Fitting a minibinder to a Mutator family transposase

The target is a Mutator family transposase from the Bacteroidota/Chlorobiota group, or possibly one domain of it: MSLRDISSHISEMYDTELSHTVLSKITGCIFIEVKAWQSRPLEAVYCIVWMDAARYKVRVTHKVLYNILGINRDGYKQVLGTYISESEGDNFWLQVLTDMQNRGLEDILIACTDNLTGFKEAIESTYPKADVQSCIVHQIRNSLKYVASKDQKEFMRDLKRVYRADTKDLAELALDELAGKWESKYPVVNASWRVNWEKLTTYFQYTQSIRTLIDTTKNK

The starting binder is a helical protein of 85 residues: MSKSLDEKIQELKINLQELFAILDNPNATQEETEKQIRKVIKKMKDVLKDEASDAVKKFFKFLKKIFIAQAKINHPDLNIDDDDD

The predicted pose of the binder on its target:
């Protein structure tokens, strides 16, 4: 995409009354710097990749700003890129992941998502070795929204036995125990964990060191 | 006496490069980040004194939202006035 093409898109988006010469001077110089920053090389491998979303409004249209986050092989958190969704669609995530490929990202071990439209299909096309998992951190946070403050410490202690179990079978036993204690009071939480169980339990196929990295990201 | 538009654009460019270095630095403090964002906003206002078109205003508003959103990843309590519609 040339600088002239981008300038033309900006002019169309804002219904500009400016000459192309003035617009090109300002947007060309500044946009090159922003694009260079957003196009910075990535590492070849990230252990975990996820996204953080913020909604904002442009005129009458809502847009979502996505920051793509990753944990590298050394355990450090990085912002991999910032992308704007102008409309919901399958092509958005394909464009994002293709951009990351062009920036040098070859493999993602785990891609965490909260059922974003089109993301799974895009990741399967671009990073077929990546395991797509429901974000356990978001599942935990969503669960706690339904739990009264007085119960949260005890509930979290019991929930921890589920996601820190050594095997899927032990995790299922712990989930049954959680349900026996808490389901009558918080039925929505138990139902959510059961509906998402298979996506949430792909986690157990990873080594303990990788699972520790995943757990470390839940506090950031 | 006054800076030309080209000089203002070059100053904005330099301050953007400094901001990007801060945004990419995991050890940058909230204070350093806020200070550099405010400098970038000031340089944007300087450019707008010479060129106050709706297109440039919307472009700068868009960039501010990106910078603030990314800064809030590491600094959720970031104190920058972002007057959006």
């Amino acid at each position: 995409m040339s600088l002239r093409d981008i300038s033309s898109h900006i002019s169309e988006m804002y219904d500009t009354e400016l000459s192309h010469t003035v617009l090109s001077k300002i947007t060309g110089c500044i946009f090159i710097e922003v694009k260079a920053w957003q196009s910075r090389p990535l590492e070849a491998v990230y252990c975990i990749v996820w996204m953080d979303a913020a909604r904002y409004k442009v005129r009458v249209t809502h847009k979502v700003l996505y920051n793509i986050l990753g944990i590298n092989r050394d355990g450090y958190k990085q912002v991999l890129g910032t992308y704007i969704s102008e409309s919901e669609g399958d092509n958005f995530w394909l464009q994002v992941l293709t951009d990351m490929q062009n920036r040098g990202l070859e493999d993602i071990l785990i891609a965490c998502t909260d059922n974003l439209t089109g993301f799974k299909e895009a990741i399967e096309s671009t990073y077929p070795k990546a395991d797509v998992q429901s974000c356990i951190v978001h599942q935990i946070r969503n669960s706690l929204k339904y739990v009264a403050s007085k119960d949260q410490k005890e509930f979290m202690r019991d929930l921890k036995r589920v996601y820190r179990a050594d095997t899927k079978d032990l995790a299922e036993l712990a989930l049954d125990e959680l349900a026996g204690k808490w389901e009558s009071k918080y039925p929505v939480v138990n139902a959510s964990w059961r509906v998402n169980w298979e996506k949430l339990t792909t986690y157990f196929q990873y080594t303990q060191s990788i699972r520790t990295l995943i757990d470390t990201t839940k506090n950031k | 006496m006054s800076k030309s538009l080209d000089e203002k654009i070059q100053e904005l460019k330099i301050n953007l490069q400094e901001l990007f270095a801060i945004l990419d630095n995991p050890n940058a403090t909230q204070e350093e980040t806020e200070k550099q964002i405010r400098k970038v906003i000031k340089k944007m206002k300087d450019v707008l004194k010479d060129e106050a078109s709706d297109a440039v205003k919307k472009f700068f508003k868009f960039l501010k939202k990106i910078f603030i959103a990314q800064a809030k990843i590491n600094h959720p309590d970031l104190n920058i006035d972002d007057d959006d519609d």

Much of the site is helical. The target offers a nonpolar strip of Leu23, Ile26, Ile30, Val34 and Trp37, edged by the charged Lys25, Glu33 and Arg40, and the binder's first helix runs along it. The binder's third helix shares this strip and also reaches the target's Ile10, Tyr14 and strands carrying Tyr56, Leu65, Leu69 and Val79.

All structures and outcomes here are computed, not measured. Each trial alters the best design so far, called the template, and is compared with it.

Trial 1 puts leucine in place of Val56 and histidine in place of Gln70, both in the binder's third helix. The valine touches target Ile26, while the glutamine lies against target Trp37 and Val79 and hydrogen-bonds to Thr82. With these substitutions, the binder is predicted to grip the target better, and it becomes the template. Leu56 reaches target Leu23 as well as Ile26, and His70 keeps the glutamine's packing without its hydrogen bond. Fuller coverage of nonpolar surface may explain the gain, though neither substitution can be credited alone.

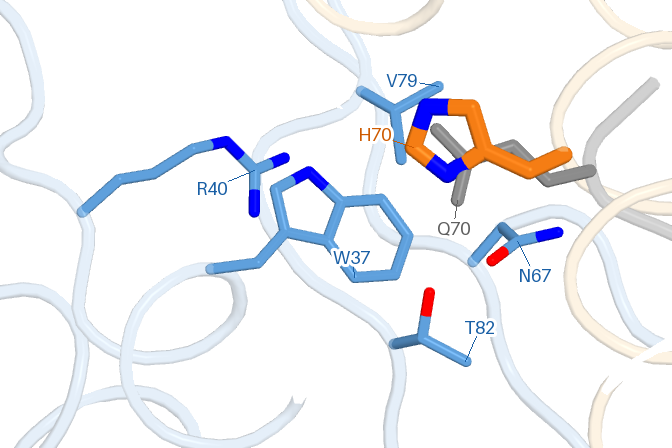
Histidine (orange) in place of binder Gln70 (gray), with target residues including Trp37, Val79 and Thr82 in blue. Here and below, any dashes link polar atoms that lie close in one sampled model; the text counts only contacts that most of the models share.

Trial 2 puts serine in place of the binder's Leu5, a first-helix residue touching target Ile26, and glutamine back in place of His70, beside target Trp37 and Val79. Swap these in and predicted binding ends up weaker, so the template stays. Gln70 recovers its hydrogen bond to target Thr82, but Ser5 makes no lasting contact. The cost could come from losing the nonpolar leucine, the histidine ring or both.

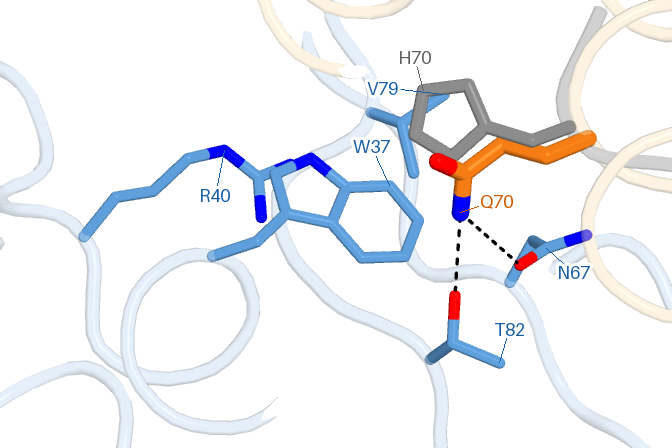
Glutamine in place of binder His70, with target Trp37, Val79 and Thr82.

Trial 3 tries valine in place of Leu5, the same binder residue beside target Ile26. In the prediction, this renders the binder about as sticky as before, and leucine is retained. The shorter valine only grazes target Val22, so the Ile26 contact from this position seems dispensable. That hints at a role for His70 in the previous result, although serine is a more drastic change than valine.

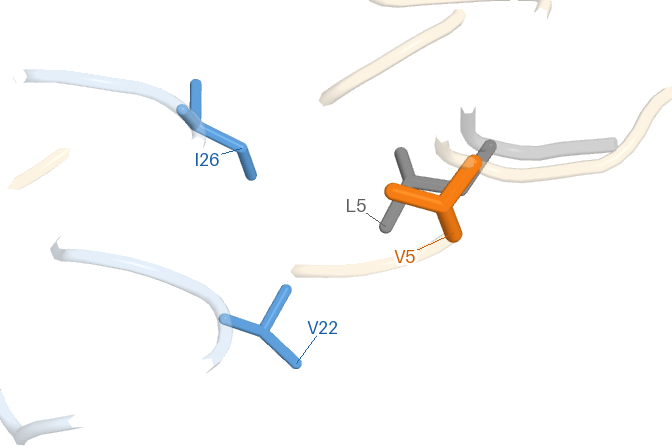
Valine in place of binder Leu5, with target Val22 and Ile26.

Trial 4 puts alanine in place of Pro26, a binder loop residue resting on target Tyr76. Predicted affinity is maintained, and the template is unchanged. Alanine rests on the same tyrosine, which suggests that this contact does not need proline's rigid ring. Contacts appear elsewhere, including binder Phe59 with target Phe31, but bring no clear benefit.

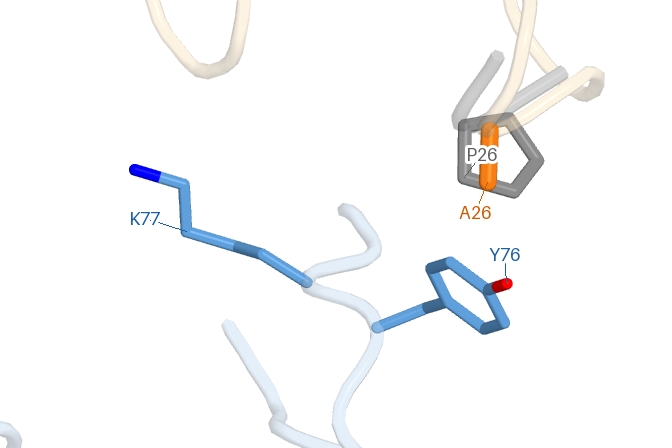
Alanine in place of binder Pro26, with target Tyr76 and Lys77.

Trial 5 puts phenylalanine in place of Leu12 in the binder's first helix and arginine in place of Leu63 in its third. These leucines touch target Ile30 and Val34, respectively. In this variant, predicted recognition of the target is far poorer than in the template, and both substitutions are dropped. No reliable bound arrangement emerges, so there are no new contacts to read. A bulky ring may crowd the nonpolar strip, and burying a charge there would probably be costly.

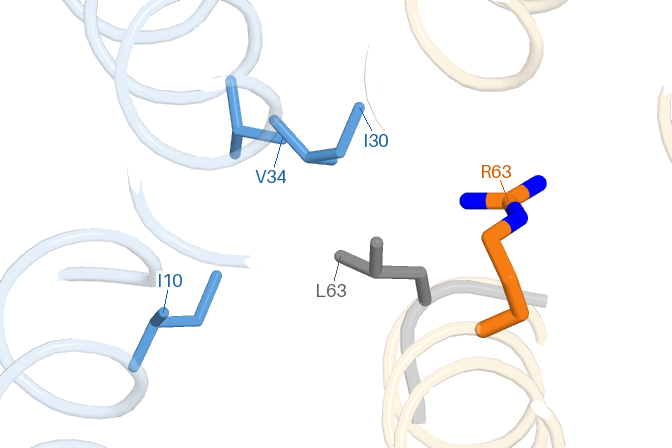
Arginine in place of binder Leu63, overlaid on the template's pose, with target Ile10, Ile30 and Val34.

Trial 6 tries valine in place of Ile73 in the binder's third helix. The isoleucine sits against target Asn67, Leu69, Lys77 and Val79, with a backbone hydrogen bond to Lys77. The substitution is a predicted gain for binding and joins the template. Valine, one carbon smaller, gives up the Asn67 contact and keeps the rest. It may fit the nonpolar patch without pressing on that polar neighbour.

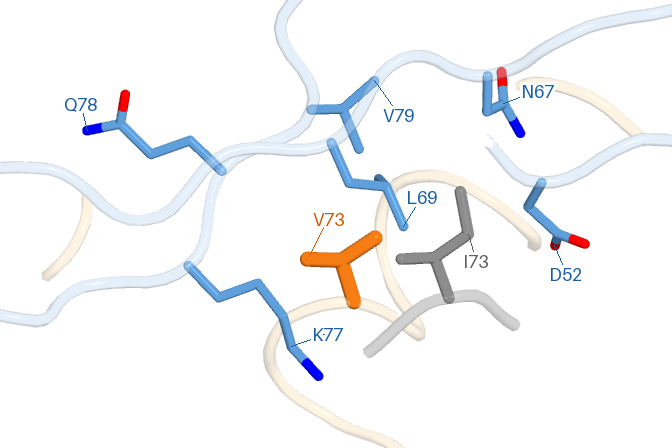
Valine in place of binder Ile73, with target Asn67, Leu69, Lys77 and Val79.

Trial 7 puts methionine in place of Phe20, which extends from the binder's first helix to target Glu33, Val34 and Trp37. With methionine, the binder is expected to grip the target worse, so phenylalanine stays. Methionine meets the same residues, so the contacts alone do not explain the loss. A flat, rigid ring plausibly fits beside the tryptophan better than a flexible chain does.

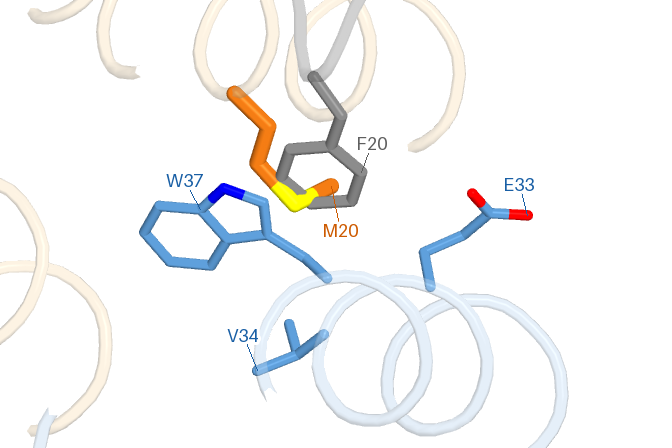
Methionine in place of binder Phe20, with target Glu33, Val34 and Trp37.

Trial 8 puts glutamine in place of Asp24 in the binder's first helix and asparagine in place of Phe62 in its third. The aspartate forms a salt bridge with target Arg40 and a hydrogen bond with Trp37, while the phenylalanine lies against target His9, Tyr56 and Ile84. Swap in this pair and the design ends up a weaker binder in the prediction, so neither is kept. Gln24 still touches target Arg40 but loses both polar interactions, and Asn62 trades the ring's packing for a hydrogen bond to target Tyr14. Either loss could account for the result.

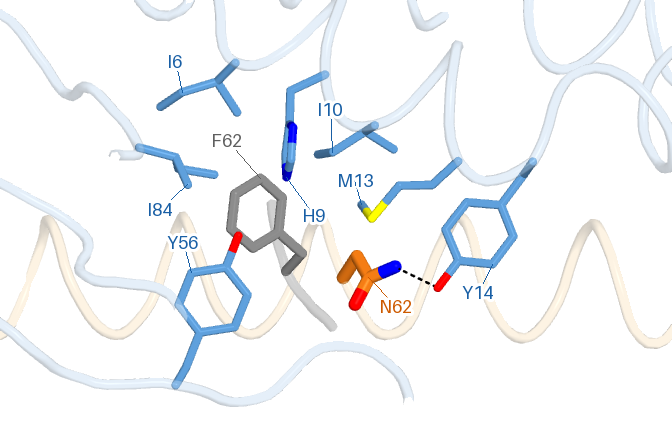
Asparagine in place of binder Phe62, with target His9, Tyr14, Tyr56 and Ile84.

Trial 9 tries methionine in place of the binder's Leu63, which touches target Val34, and glutamine in place of its Val73, which touches target Leu69, Lys77 and Val79. Together they render the modelled binder less sticky, and the template stands. Met63 shifts to target Ile10, while Gln73 reaches target Asn67 and hydrogen-bonds to Asp52. That bond may not repay the cost of taking a polar group out of water, though the methionine could also be responsible.

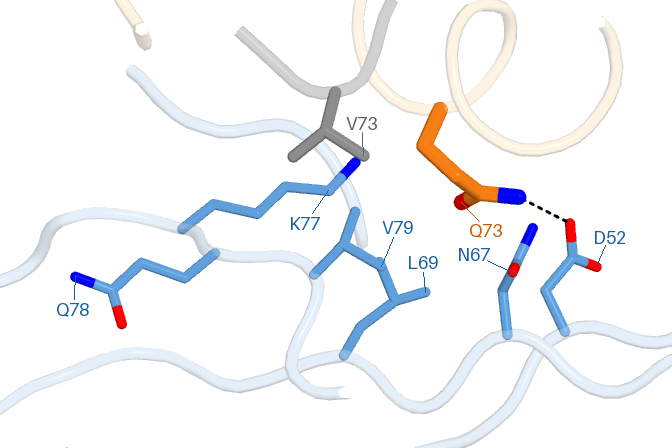
Glutamine in place of binder Val73, with target Asp52, Asn67, Leu69 and Val79.

Trial 10 makes a single substitution, valine in place of the binder's Leu63, next to target Val34. Predicted affinity worsens, and leucine stays. Valine still touches Val34, but the surroundings shift: binder Leu16 loses target Ile30, binder Phe60 gains target Ile26, and binder Lys58 gains a backbone hydrogen bond with target Tyr14. Valine is shorter and less suited to a helix, so it may unsettle the packing here.

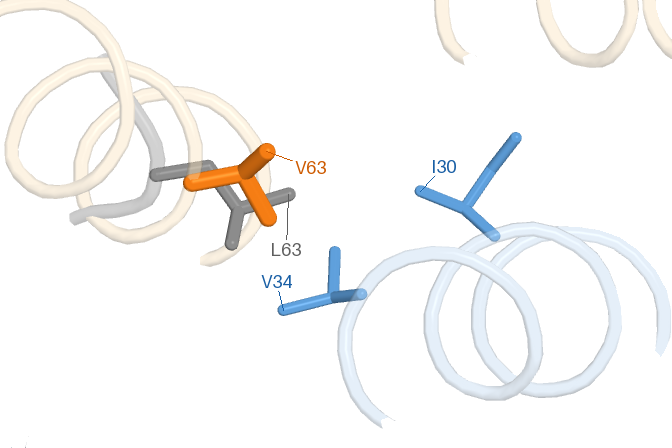
Valine in place of binder Leu63, with target Ile30 and Val34.

Trial 11 puts methionine in place of the binder's Asp24, the partner of target Trp37 and Arg40, and lysine in place of its Val73, beside target Leu69, Lys77 and Val79. In this variant, computed recognition is far poorer than in the template, and the pair is discarded. Met24 touches the aspartate's partners without the hydrogen bond or salt bridge, and binder Leu23 loses target Trp37. Lys73 forms a salt bridge with target Asp52 but leaves Val79. The new charge pair apparently cannot offset the losses, though each substitution's share is unknown.

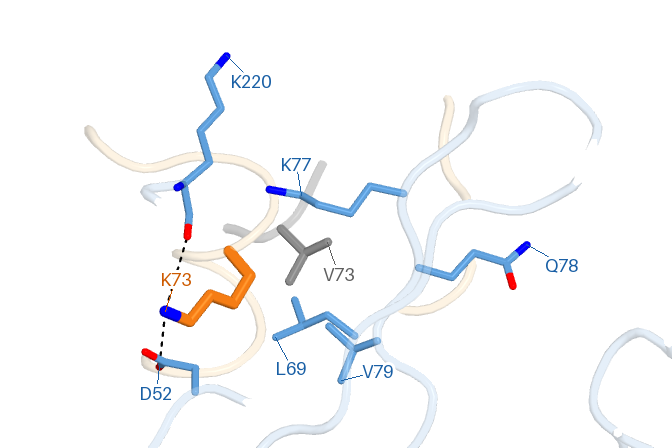
Lysine in place of binder Val73, with target Asp52, Leu69, Lys77 and Val79.

Trial 12 tries isoleucine in place of Ala55, a residue in the binder's third helix that only brushes target Leu23. The substitution is predicted to be binding-neutral and is not carried forward. Isoleucine reaches target Tyr14 and Glu17, but extra bulk against these partly polar residues seems to add little.

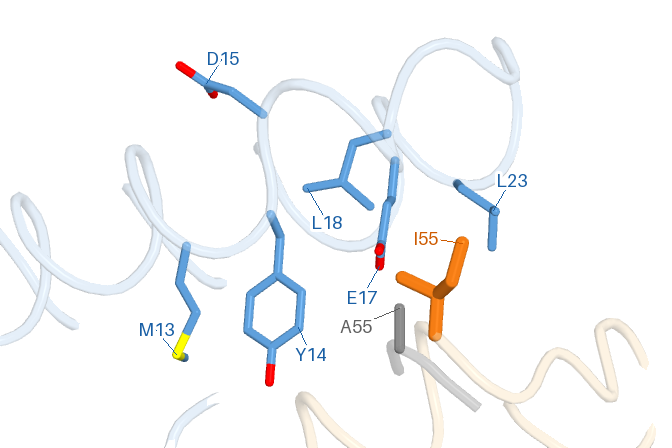
Isoleucine in place of binder Ala55, with target Tyr14, Glu17 and Leu23.

Trial 13 puts isoleucine in place of Phe59, one turn along the same binder helix, where the ring meets target Ile10, Thr27 and Ile30. With isoleucine, the binder is predicted to grip the target better, and it becomes the template. Ile59 touches target Ile10 and Tyr14, while binder Ala55 gains target Tyr14 and binder Leu63 gains target Ile10. The smaller side chain may let the helix settle closer to this part of the target.

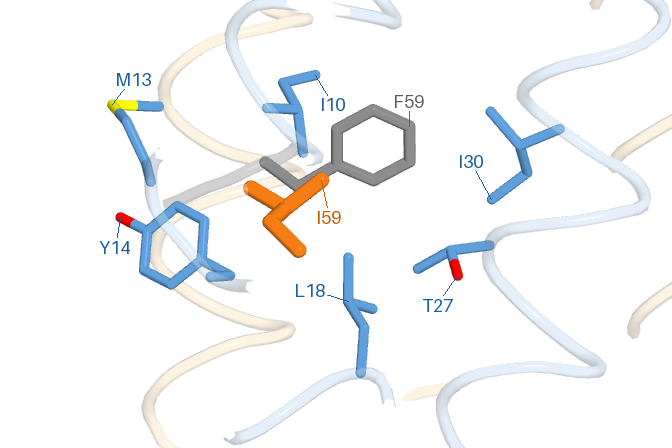
Isoleucine in place of binder Phe59, with target Ile10, Tyr14, Thr27 and Ile30.

Trial 14 puts phenylalanine in place of Lys65, a third-helix binder residue with no consistent target contact in the template. Swap it in and the design is expected to bind much like the template, which stays. The ring lies against target Tyr56 and Leu65, while binder Asn74 loses its hydrogen bond to the backbone of target Lys77. These effects may cancel, or both may be small.

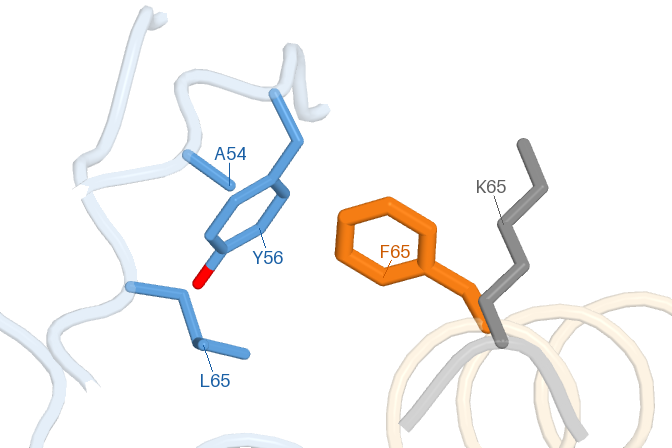
Phenylalanine in place of binder Lys65, with target Ala54, Tyr56 and Leu65.

Trial 15 combines phenylalanine in place of the unengaged Lys65 with glutamate in place of Lys58, a residue in the same binder helix that leans on target Tyr14. The pair renders the modelled binder neither clearly more nor less sticky, and is not adopted. Glu58 keeps the tyrosine contact and adds a hydrogen bond, while Phe65 meets target Ala54 and Leu65. Neither position appears to depend on a positive charge.

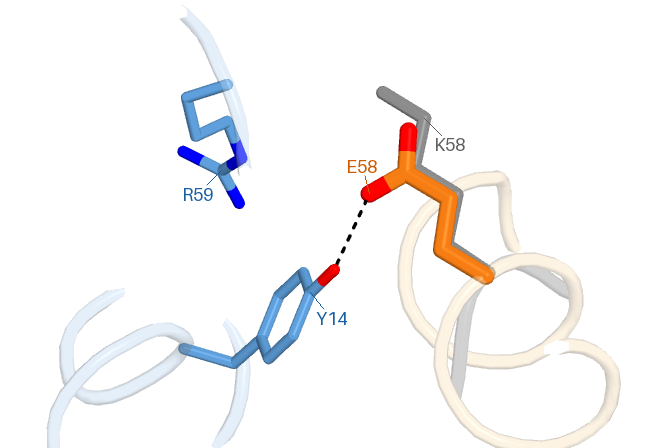
Glutamate in place of binder Lys58, with target Tyr14 and Arg59.

The best design overall comes from trial 13. It carries the new residues Leu56, Ile59, His70 and Val73, has a confidently modelled interface, and is predicted to bind far better than the starting design.

Its sequence is: MSKSLDEKIQELKINLQELFAILDNPNATQEETEKQIRKVIKKMKDVLKDEASDALKKIFKFLKKIFIAHAKVNHPDLNIDDDDD

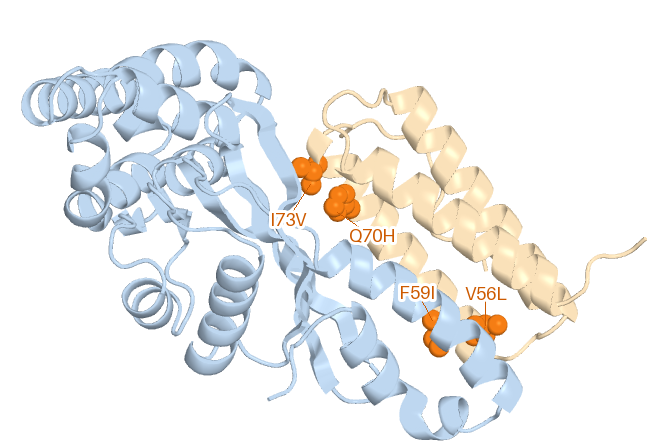
The final complex, with the target in pale blue, the binder in pale orange and the side chains that differ from the start as orange spheres.

The predictions favor a binder that covers this target's nonpolar surface with side chains of well-matched size. Along the target's helices, that means an aromatic ring at binder position 20 against target Val34 and Trp37, isoleucine over phenylalanine at 59 against target Ile10 and Tyr14, and leucine at 63. At binder position 73, a small nonpolar valine suits target Leu69 and Val79. Binder Leu56 and His70 are favored as a pair. Binder Asp24, with its salt bridge to target Arg40, and the nonpolar binder residues Leu12 and Phe62 also look worth keeping, though each is only tested alongside another substitution.

Binder positions 5, 26, 55, 58 and 65 tolerate at least some change. The predictions disfavor methionine at 20 and valine at 63 and, less certainly because they come in pairs, arginine or methionine at 63 and long polar or charged side chains at 73. Against this target, they give little reason to trade snug packing for a new hydrogen bond or salt bridge.